Researcher: The target is a bacterial HicA family toxin from a type II toxin-antitoxin system. Its site spans several strands, a loop and a helix, and the binder is a nanobody.

Target sequence: MSSLPAVTGQRLIKALRKIGFEVIRKKGSHNFLQHPDGRCTVVPVHSGETIGRGLLAQIIRDCETSVEEIKRLL

Starting nanobody: QLQLVESGGGLVQAGGSLRLSCTASGSAFIMGWFRQGPGKEREFVASITSDASATYYADSVKGRFTISRDNAKNTLYLQMNSLKSEDTAVYYCAAVEFGSSLRKSIHWGKGTRVTVSS

This is the structural model for those sequences.
Amino acid sequence: MSSLPAVTGQRLIKALRKIGFEVIRKKGSHNFLQHPDGRCTVVPVHSGETIGRGLLAQIIRDCETSVEEIKRLL
Amino acid sequence: QLQLVESGGGLVQAGGSLRLSCTASGSAFIMGWFRQGPGKEREFVASITSDASATYYADSVKGRFTISRDNAKNTLYLQMNSLKSEDTAVYYCAAVEFGSSLRKSIHWGKGTRVTVSS
């Protein structure tokens, strides 16, 4: 069950940049993002793979955004 | 468990300077400073990555505050210059870690009080 979208890490990063997050460091597949107000999260990027539902929910919580907002930004 | 101990707070006149320190019992991916002024919510001040490759500042402190770290001593610093009465707050050291499941955890110090007199 879920209203969570199926989204790749690359697309998620693009969406998060639209609301002010920037990639501040990469370590392997892990892209670390931070917003100028201090919010931060990590998004793994694997070619062609979507973000797992649990991790996507964590990222949405870290960014203090919503599924609805993310869907509008994809 | 990661422990953070702040020091360096005190009373200072407007226009003055203070340097805050935070000694950590270990390293963390991102360290930073938050503050909570009277009657306000806790707000972000500055952060720095573990390798010191990136720093971020709240707009209200840019150009006046400088964050730095000494990884050999597991110590985080905040140099605060040109202090204003609005900088009066309890300053908290924070450390952010991401676990093996990429779960974010934030560790907080007890805070150090900074009072800027006009």

Modeller: Every structure and binding verdict here is computed rather than measured. Numbering runs sequentially along each chain, without an antibody scheme. Mutations are always in the binder, and each design is built on, and compared with, the best design so far.

Researcher: Binder F29 rests against target R25 and F32, and I30 against target C40. Is F29I+I30L likely to hurt the interaction?

Modeller: Yes, the prediction is far worse, with no reliable placement on the target. Losing the aromatic ring or shifting the branch point at 30 may spoil the fit, but their effects cannot be separated.

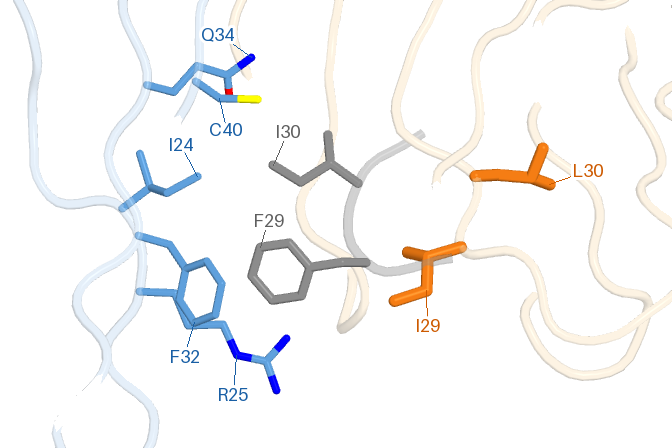
F29I+I30L is overlaid on the earlier pose near target R25, F32 and C40, with old side chains gray, new ones orange and target residues blue. Dashes in these pictures mark polar contacts in a single prediction; a bond that most other predictions lack is treated as absent in the text.

Researcher: Beside F29's contacts with target R25 and F32, binder D51 forms a salt bridge to that arginine. Is F29W+D51T tighter, looser or the same?

Modeller: Much looser in the model, and the pose is uncertain. Tryptophan may be too bulky, while threonine gives up the negative charge that complements arginine.

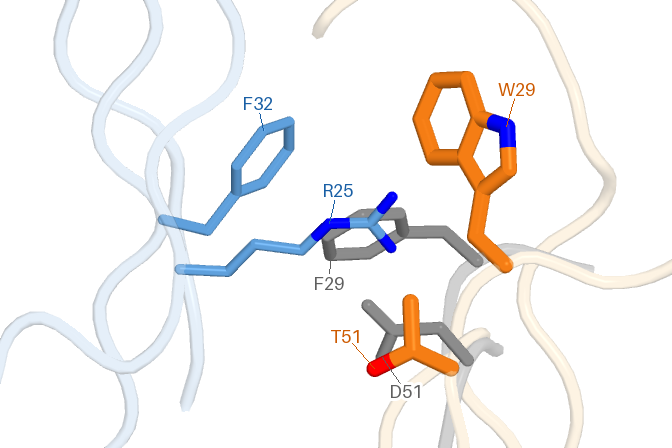
F29W+D51T is overlaid on the earlier pose beside target R25 and F32.

Researcher: Binder V96 touches target C40. L102 nestles among target H30, V42, P44 and L55, its backbone hydrogen-bonding to Q58. Which way does binding move with V96I+L102G?

Modeller: Sharply downward, by prediction, with no dependable pose. Glycine has no side chain to fill that largely hydrophobic patch, though the larger isoleucine could also contribute.

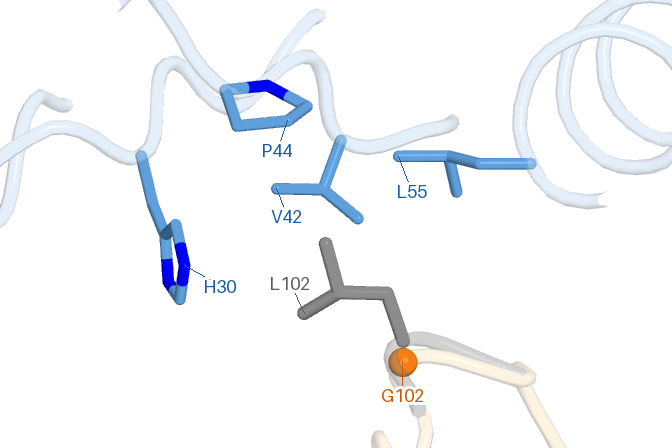
L102G is overlaid on the earlier pose among target H30, V42, P44 and L55.

Researcher: Binder F98 lies against target F32, T41 and V42, while S101 grazes target L55 and Q58. Is F98Y+S101L favourable or unfavourable?

Modeller: Strongly unfavourable as modelled, and the new contacts cannot be trusted. Burying tyrosine's hydroxyl could be costly, or leucine could crowd the helix.

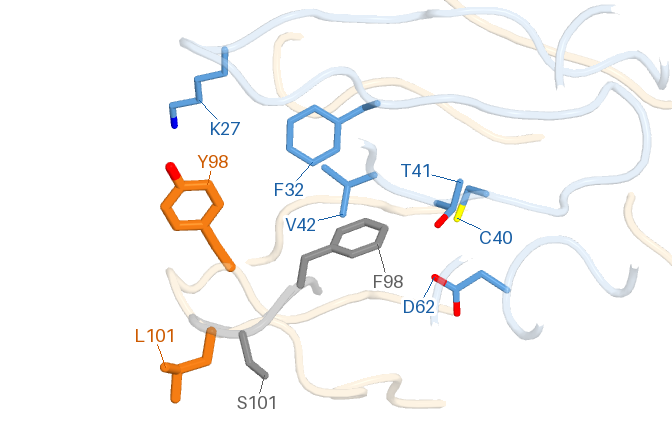
F98Y+S101L is overlaid on the earlier pose near target F32, T41, V42 and D62.

Researcher: Binder Y56 hydrogen-bonds to target E22 and contacts I24, Q34 and P36; binder S101 skims the helix. Would Y56S+S101H hurt?

Modeller: Yes, a large loss is predicted, without a credible pose. Serine may be too short to reach the target, or histidine may fit poorly. The start remains the best design so far.

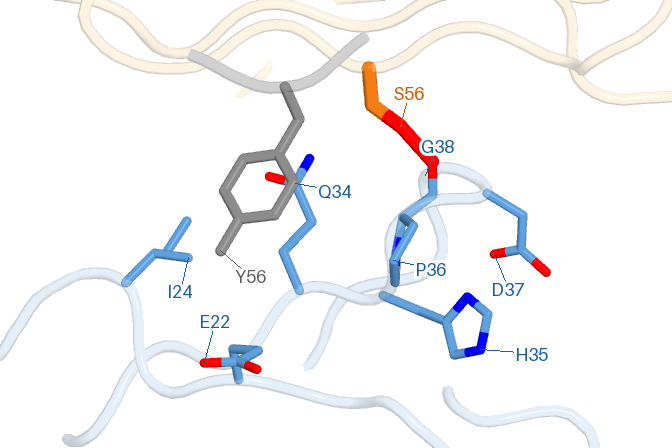
Y56S is shown with target E22, I24, Q34 and P36.

Researcher: Neither E97 nor G99 of the binder keeps in contact with the target. What is the verdict on E97N+G99D?

Modeller: Tighter, by prediction, so both mutations carry forward. Neither new residue makes a lasting contact, and binder Y56 loses its hydrogen bond to target E22. The contacts do not explain the gain; an effect on the binder's loop shape is possible.

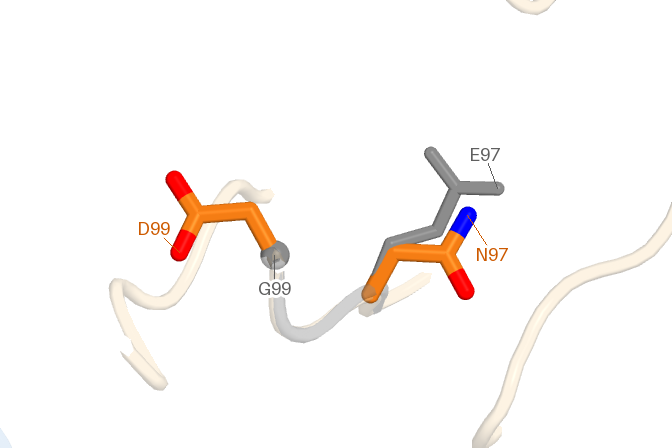
E97N+G99D is shown with no target residue close enough to draw.

Researcher: Binder F98 now covers target F32, C40, T41 and V42. K104 hydrogen-bonds to the backbone of target C40 and leans on D62. Where does F98I+K104R take binding?

Modeller: Far downward in the prediction, leaving the pose unresolved. Isoleucine may not replace a flat ring across the strands, and arginine's broader tip may not fit where lysine does.

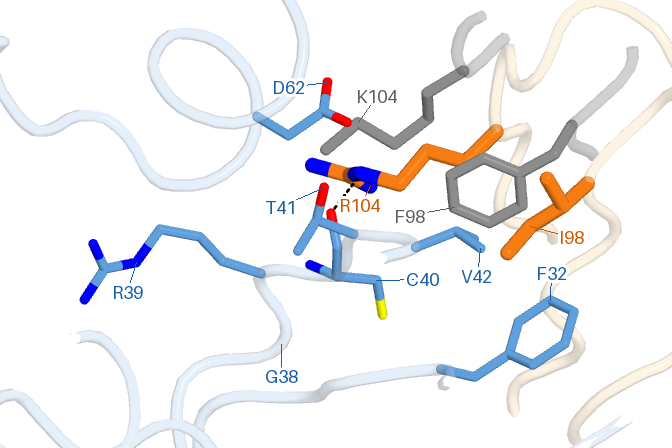
F98I+K104R is shown with target F32, C40, V42 and D62.

Researcher: Is L102G favourable alone, removing the side chain that meets target H30, V42, P44 and L55?

Modeller: No, it is predicted to be very unfavourable. Glycine only brushes target V42, L55, Q58 and D62. This isolates position 102, where lost hydrophobic packing, perhaps with added loop flexibility, is the likely cause.

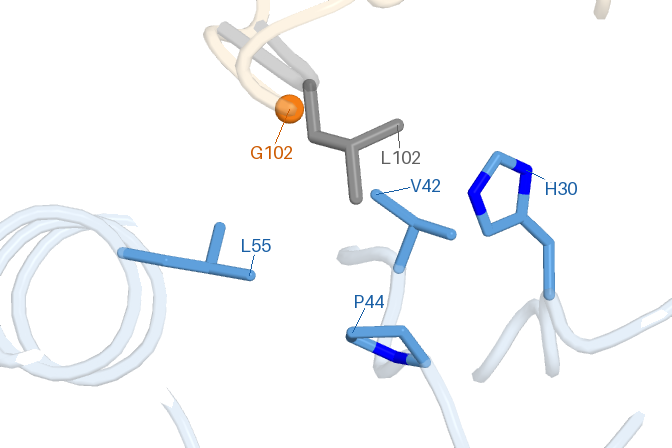
L102G is shown against target H30, V42, P44 and L55.

Researcher: With binder V96 against target C40 and L102 in that same patch, is V96T+L102G likely to hurt?

Modeller: Yes, computed binding is far weaker. Threonine hardly reaches target C40, and glycine again makes only glancing contacts. L102G is very costly alone, so threonine's share is unclear.

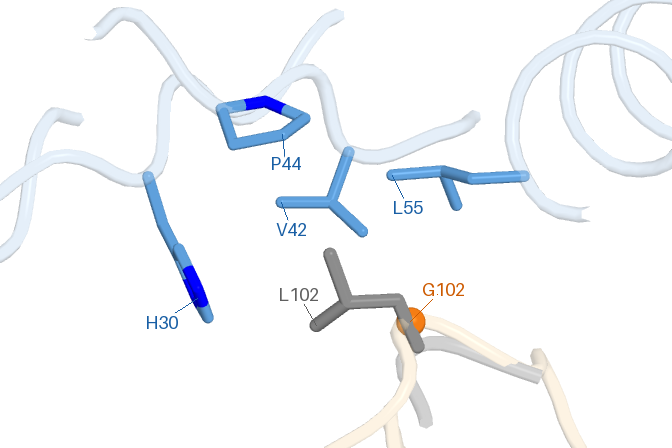
L102G from this pair appears beside target H30, V42, P44 and L55.

Researcher: Binder T49 contacts target I24, and R103 just reaches target Q58. Is T49F+R103L tighter, looser or the same?

Modeller: About the same as modelled, so it is not kept. Phenylalanine meets target I24, R25 and F32, and leucine settles against Q58. However, binder S50 loses its hydrogen bond to target R25, and L102 loses its contact with target H30 and backbone bond to Q58. Gains and losses plausibly cancel.

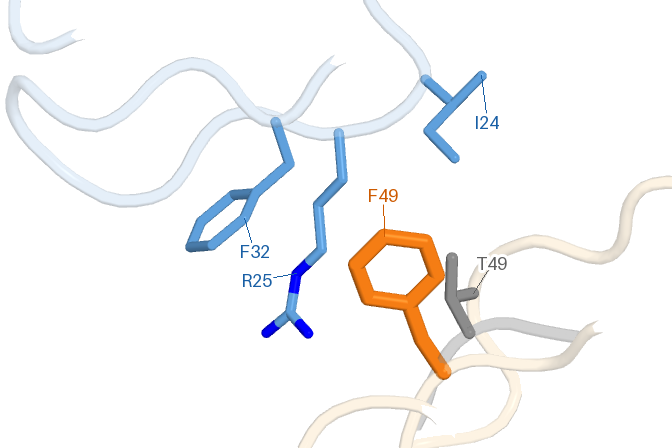
T49F is shown with target I24, R25 and F32.

Researcher: Binder Y56 currently lies along target I24, Q34, H35 and P36. Which direction does binding move with Y56N?

Modeller: Upward, by prediction, making this the best design so far. Asparagine keeps contact with target Q34 and hydrogen-bonds to the backbone of H35. A compact amide seems to suit this polar strand end better than a large ring.

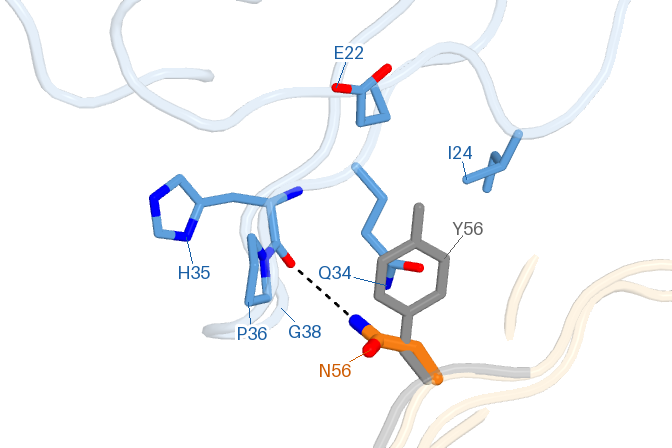
Y56N is shown with target I24, Q34, H35 and P36.

Researcher: Binder S50 hydrogen-bonds to target R25, while T55 has no consistent partner. Is S50D+T55I favourable or unfavourable?

Modeller: Favourable in the model, and both carry forward. D50 joins D51 in salt-bridging target R25, while I55 makes no stable contact. Binder F29 gains target I24, and N56 trades its packing with target Q34 and bond to H35 for contact with P36. Charge pairing is the likeliest reason, although neither mutation is isolated.

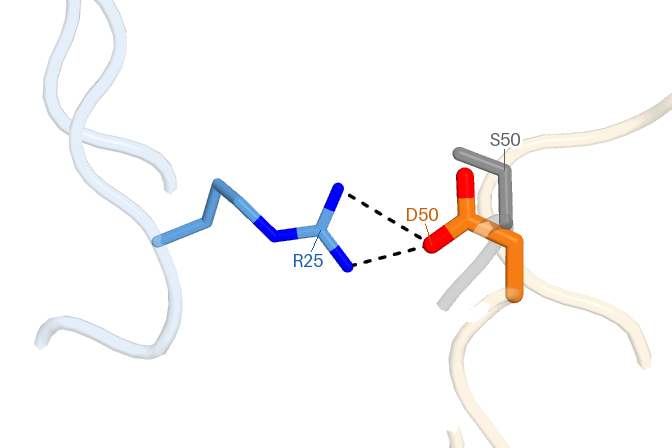
S50D is shown beside target R25.

Researcher: Binder N56 now hydrogen-bonds to target Q34 and touches P36; L102 still meets target H30, V42, P44 and L55. Would N56W+L102Y hurt?

Modeller: Yes, binding is expected to weaken. Tryptophan retains those contacts and adds target E22 and H35. Tyrosine keeps leucine's partners and hydrogen-bonds to target H30 and, through its own backbone, Q58. These added contacts do not explain the loss, though accommodating larger rings may carry a cost.

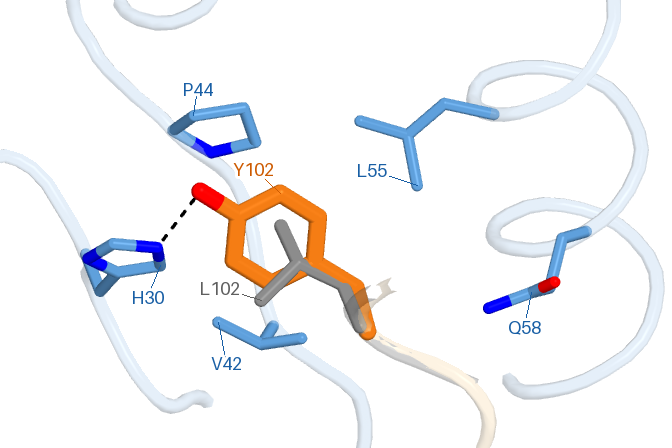
L102Y is shown with target H30, V42, P44, L55 and Q58.

Researcher: Binder I30 sits against target C40, and L102 in the patch around target V42. What is the verdict on I30D+L102H?

Modeller: Far looser by prediction, with no convincing pose. Both mutations put polar groups into hydrophobic contacts, where shedding water is probably costly.

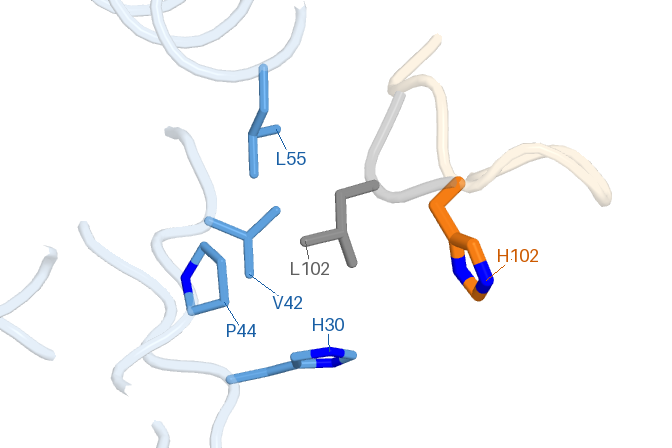
L102H is overlaid on the earlier pose among target H30, V42, P44 and L55.

Researcher: Binder F29 now spans target I24, R25 and F32, with I30 on target C40. Which way does F29Y+I30L move binding?

Modeller: Downward, as computed. Tyrosine keeps target R25 and F32 but loses I24, leucine retains C40, and binder N56 parts from target P36. The added hydroxyl or altered branching may shift the fit.

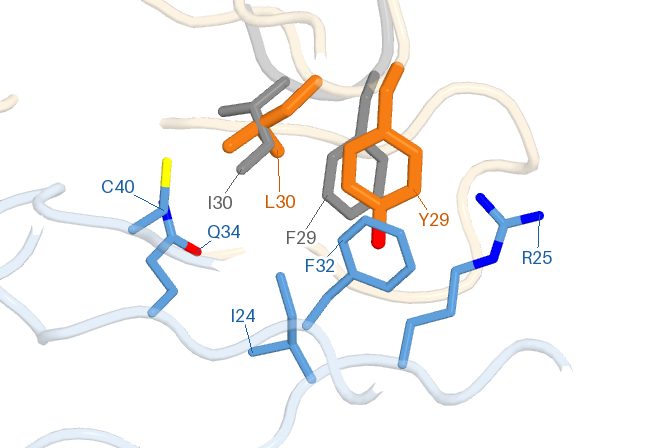
F29Y+I30L is shown with target I24, R25, F32 and C40.

Researcher: Binder T49 lightly touches target I24 and R25, and D51 salt-bridges that arginine. Is T49N+D51S favourable or unfavourable?

Modeller: Unfavourable in the prediction. Asparagine only grazes target I24, and serine holds no lasting contact. The lost salt bridge is the likelier cause, since threonine makes so little contact.

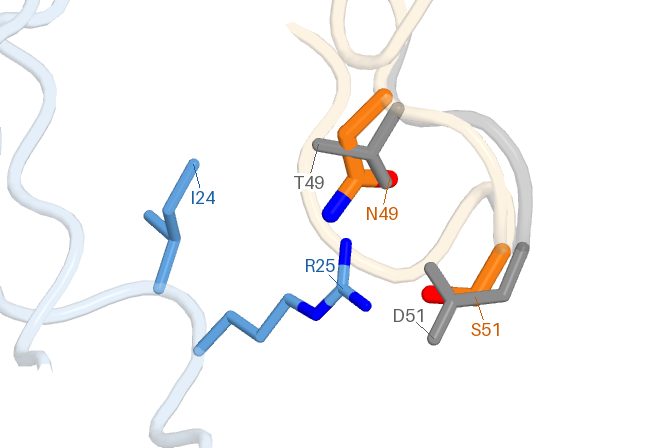
T49N+D51S is shown beside target I24 and R25.

Researcher: Would F29L+T49V hurt, given that binder F29 covers target I24, R25 and F32, and T49 skims the first two?

Modeller: No, predicted binding stays about level, and the pair is not kept. Leucine retains only target F32, and binder N56 loses target P36. Other contacts may compensate: binder V49 meets target R25, I30 reaches target I24, F44 touches target P36, and D50 adds a salt bridge to target K27.

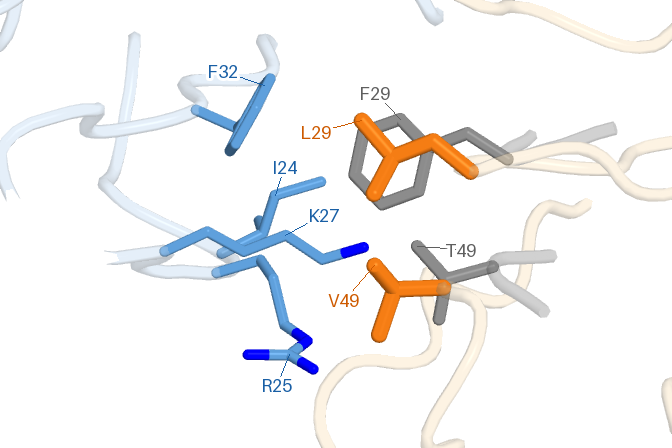
F29L+T49V is shown with target I24, R25, K27 and F32.

Researcher: Binder T49 is marginal at target I24 and R25, while L102 lies among target H30, V42, P44 and L55. Is T49N+L102G tighter, looser or the same?

Modeller: Looser, as modelled. Asparagine stays as marginal as threonine, and glycine scarcely reaches target H30 and V42. The vacated patch again looks responsible.

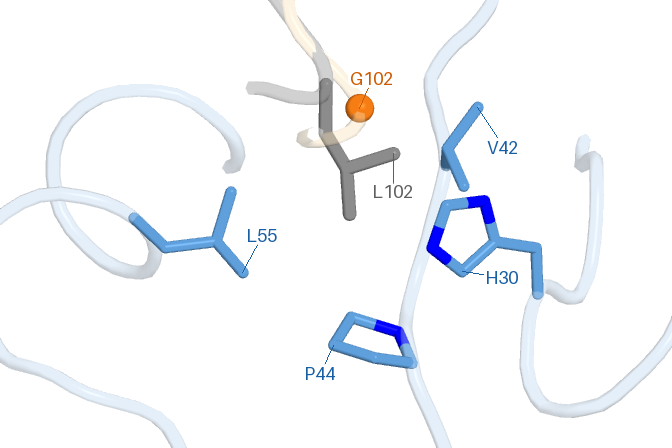
L102G appears with target H30, V42, P44 and L55.

Researcher: Which design is best overall?

Modeller: The one carrying S50D+T55I+Y56N+E97N+G99D. It is predicted to bind far better than the start, with a confidently modelled interface.

Final nanobody: QLQLVESGGGLVQAGGSLRLSCTASGSAFIMGWFRQGPGKEREFVASITDDASAINYADSVKGRFTISRDNAKNTLYLQMNSLKSEDTAVYYCAAVNFDSSLRKSIHWGKGTRVTVSS

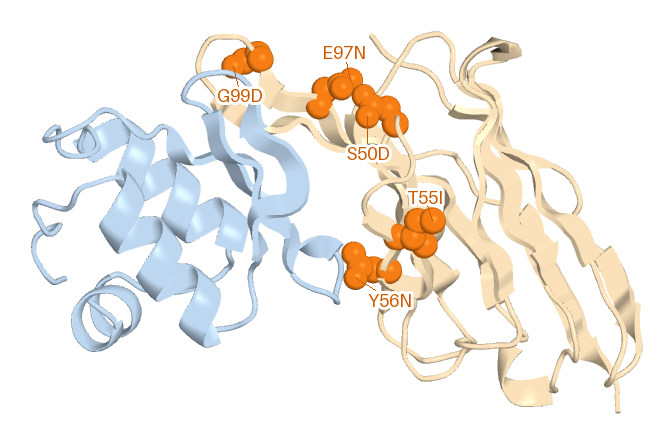
The whole final complex shows the target in pale blue and the binder in pale orange, with side chains that differ from the start as orange spheres.

Researcher: What does this target want from a binder?

Modeller: The predictions favour a closely fitted hydrophobic centre: binder L102 among target H30, V42, P44 and L55, F98 across target F32 and C40 to V42, and I30 and V96 against target C40. Binder F29 covers target I24, R25 and F32, although leucine is tolerated there alongside T49V.

Around that centre, they favour acidic side chains at binder 50 and 51 facing target R25, a compact amide at 56 near target Q34 and P36, and lysine at 104 reaching the backbone of target C40. Binder N97 and D99 help as a pair without steady target contact.

They argue most clearly against glycine at 102. Evidence from paired mutations also cautions against polar replacements in the centre, removing the charge at 51, and large rings at 56 and 102 together. Extra contacts alone do not ensure better predicted binding.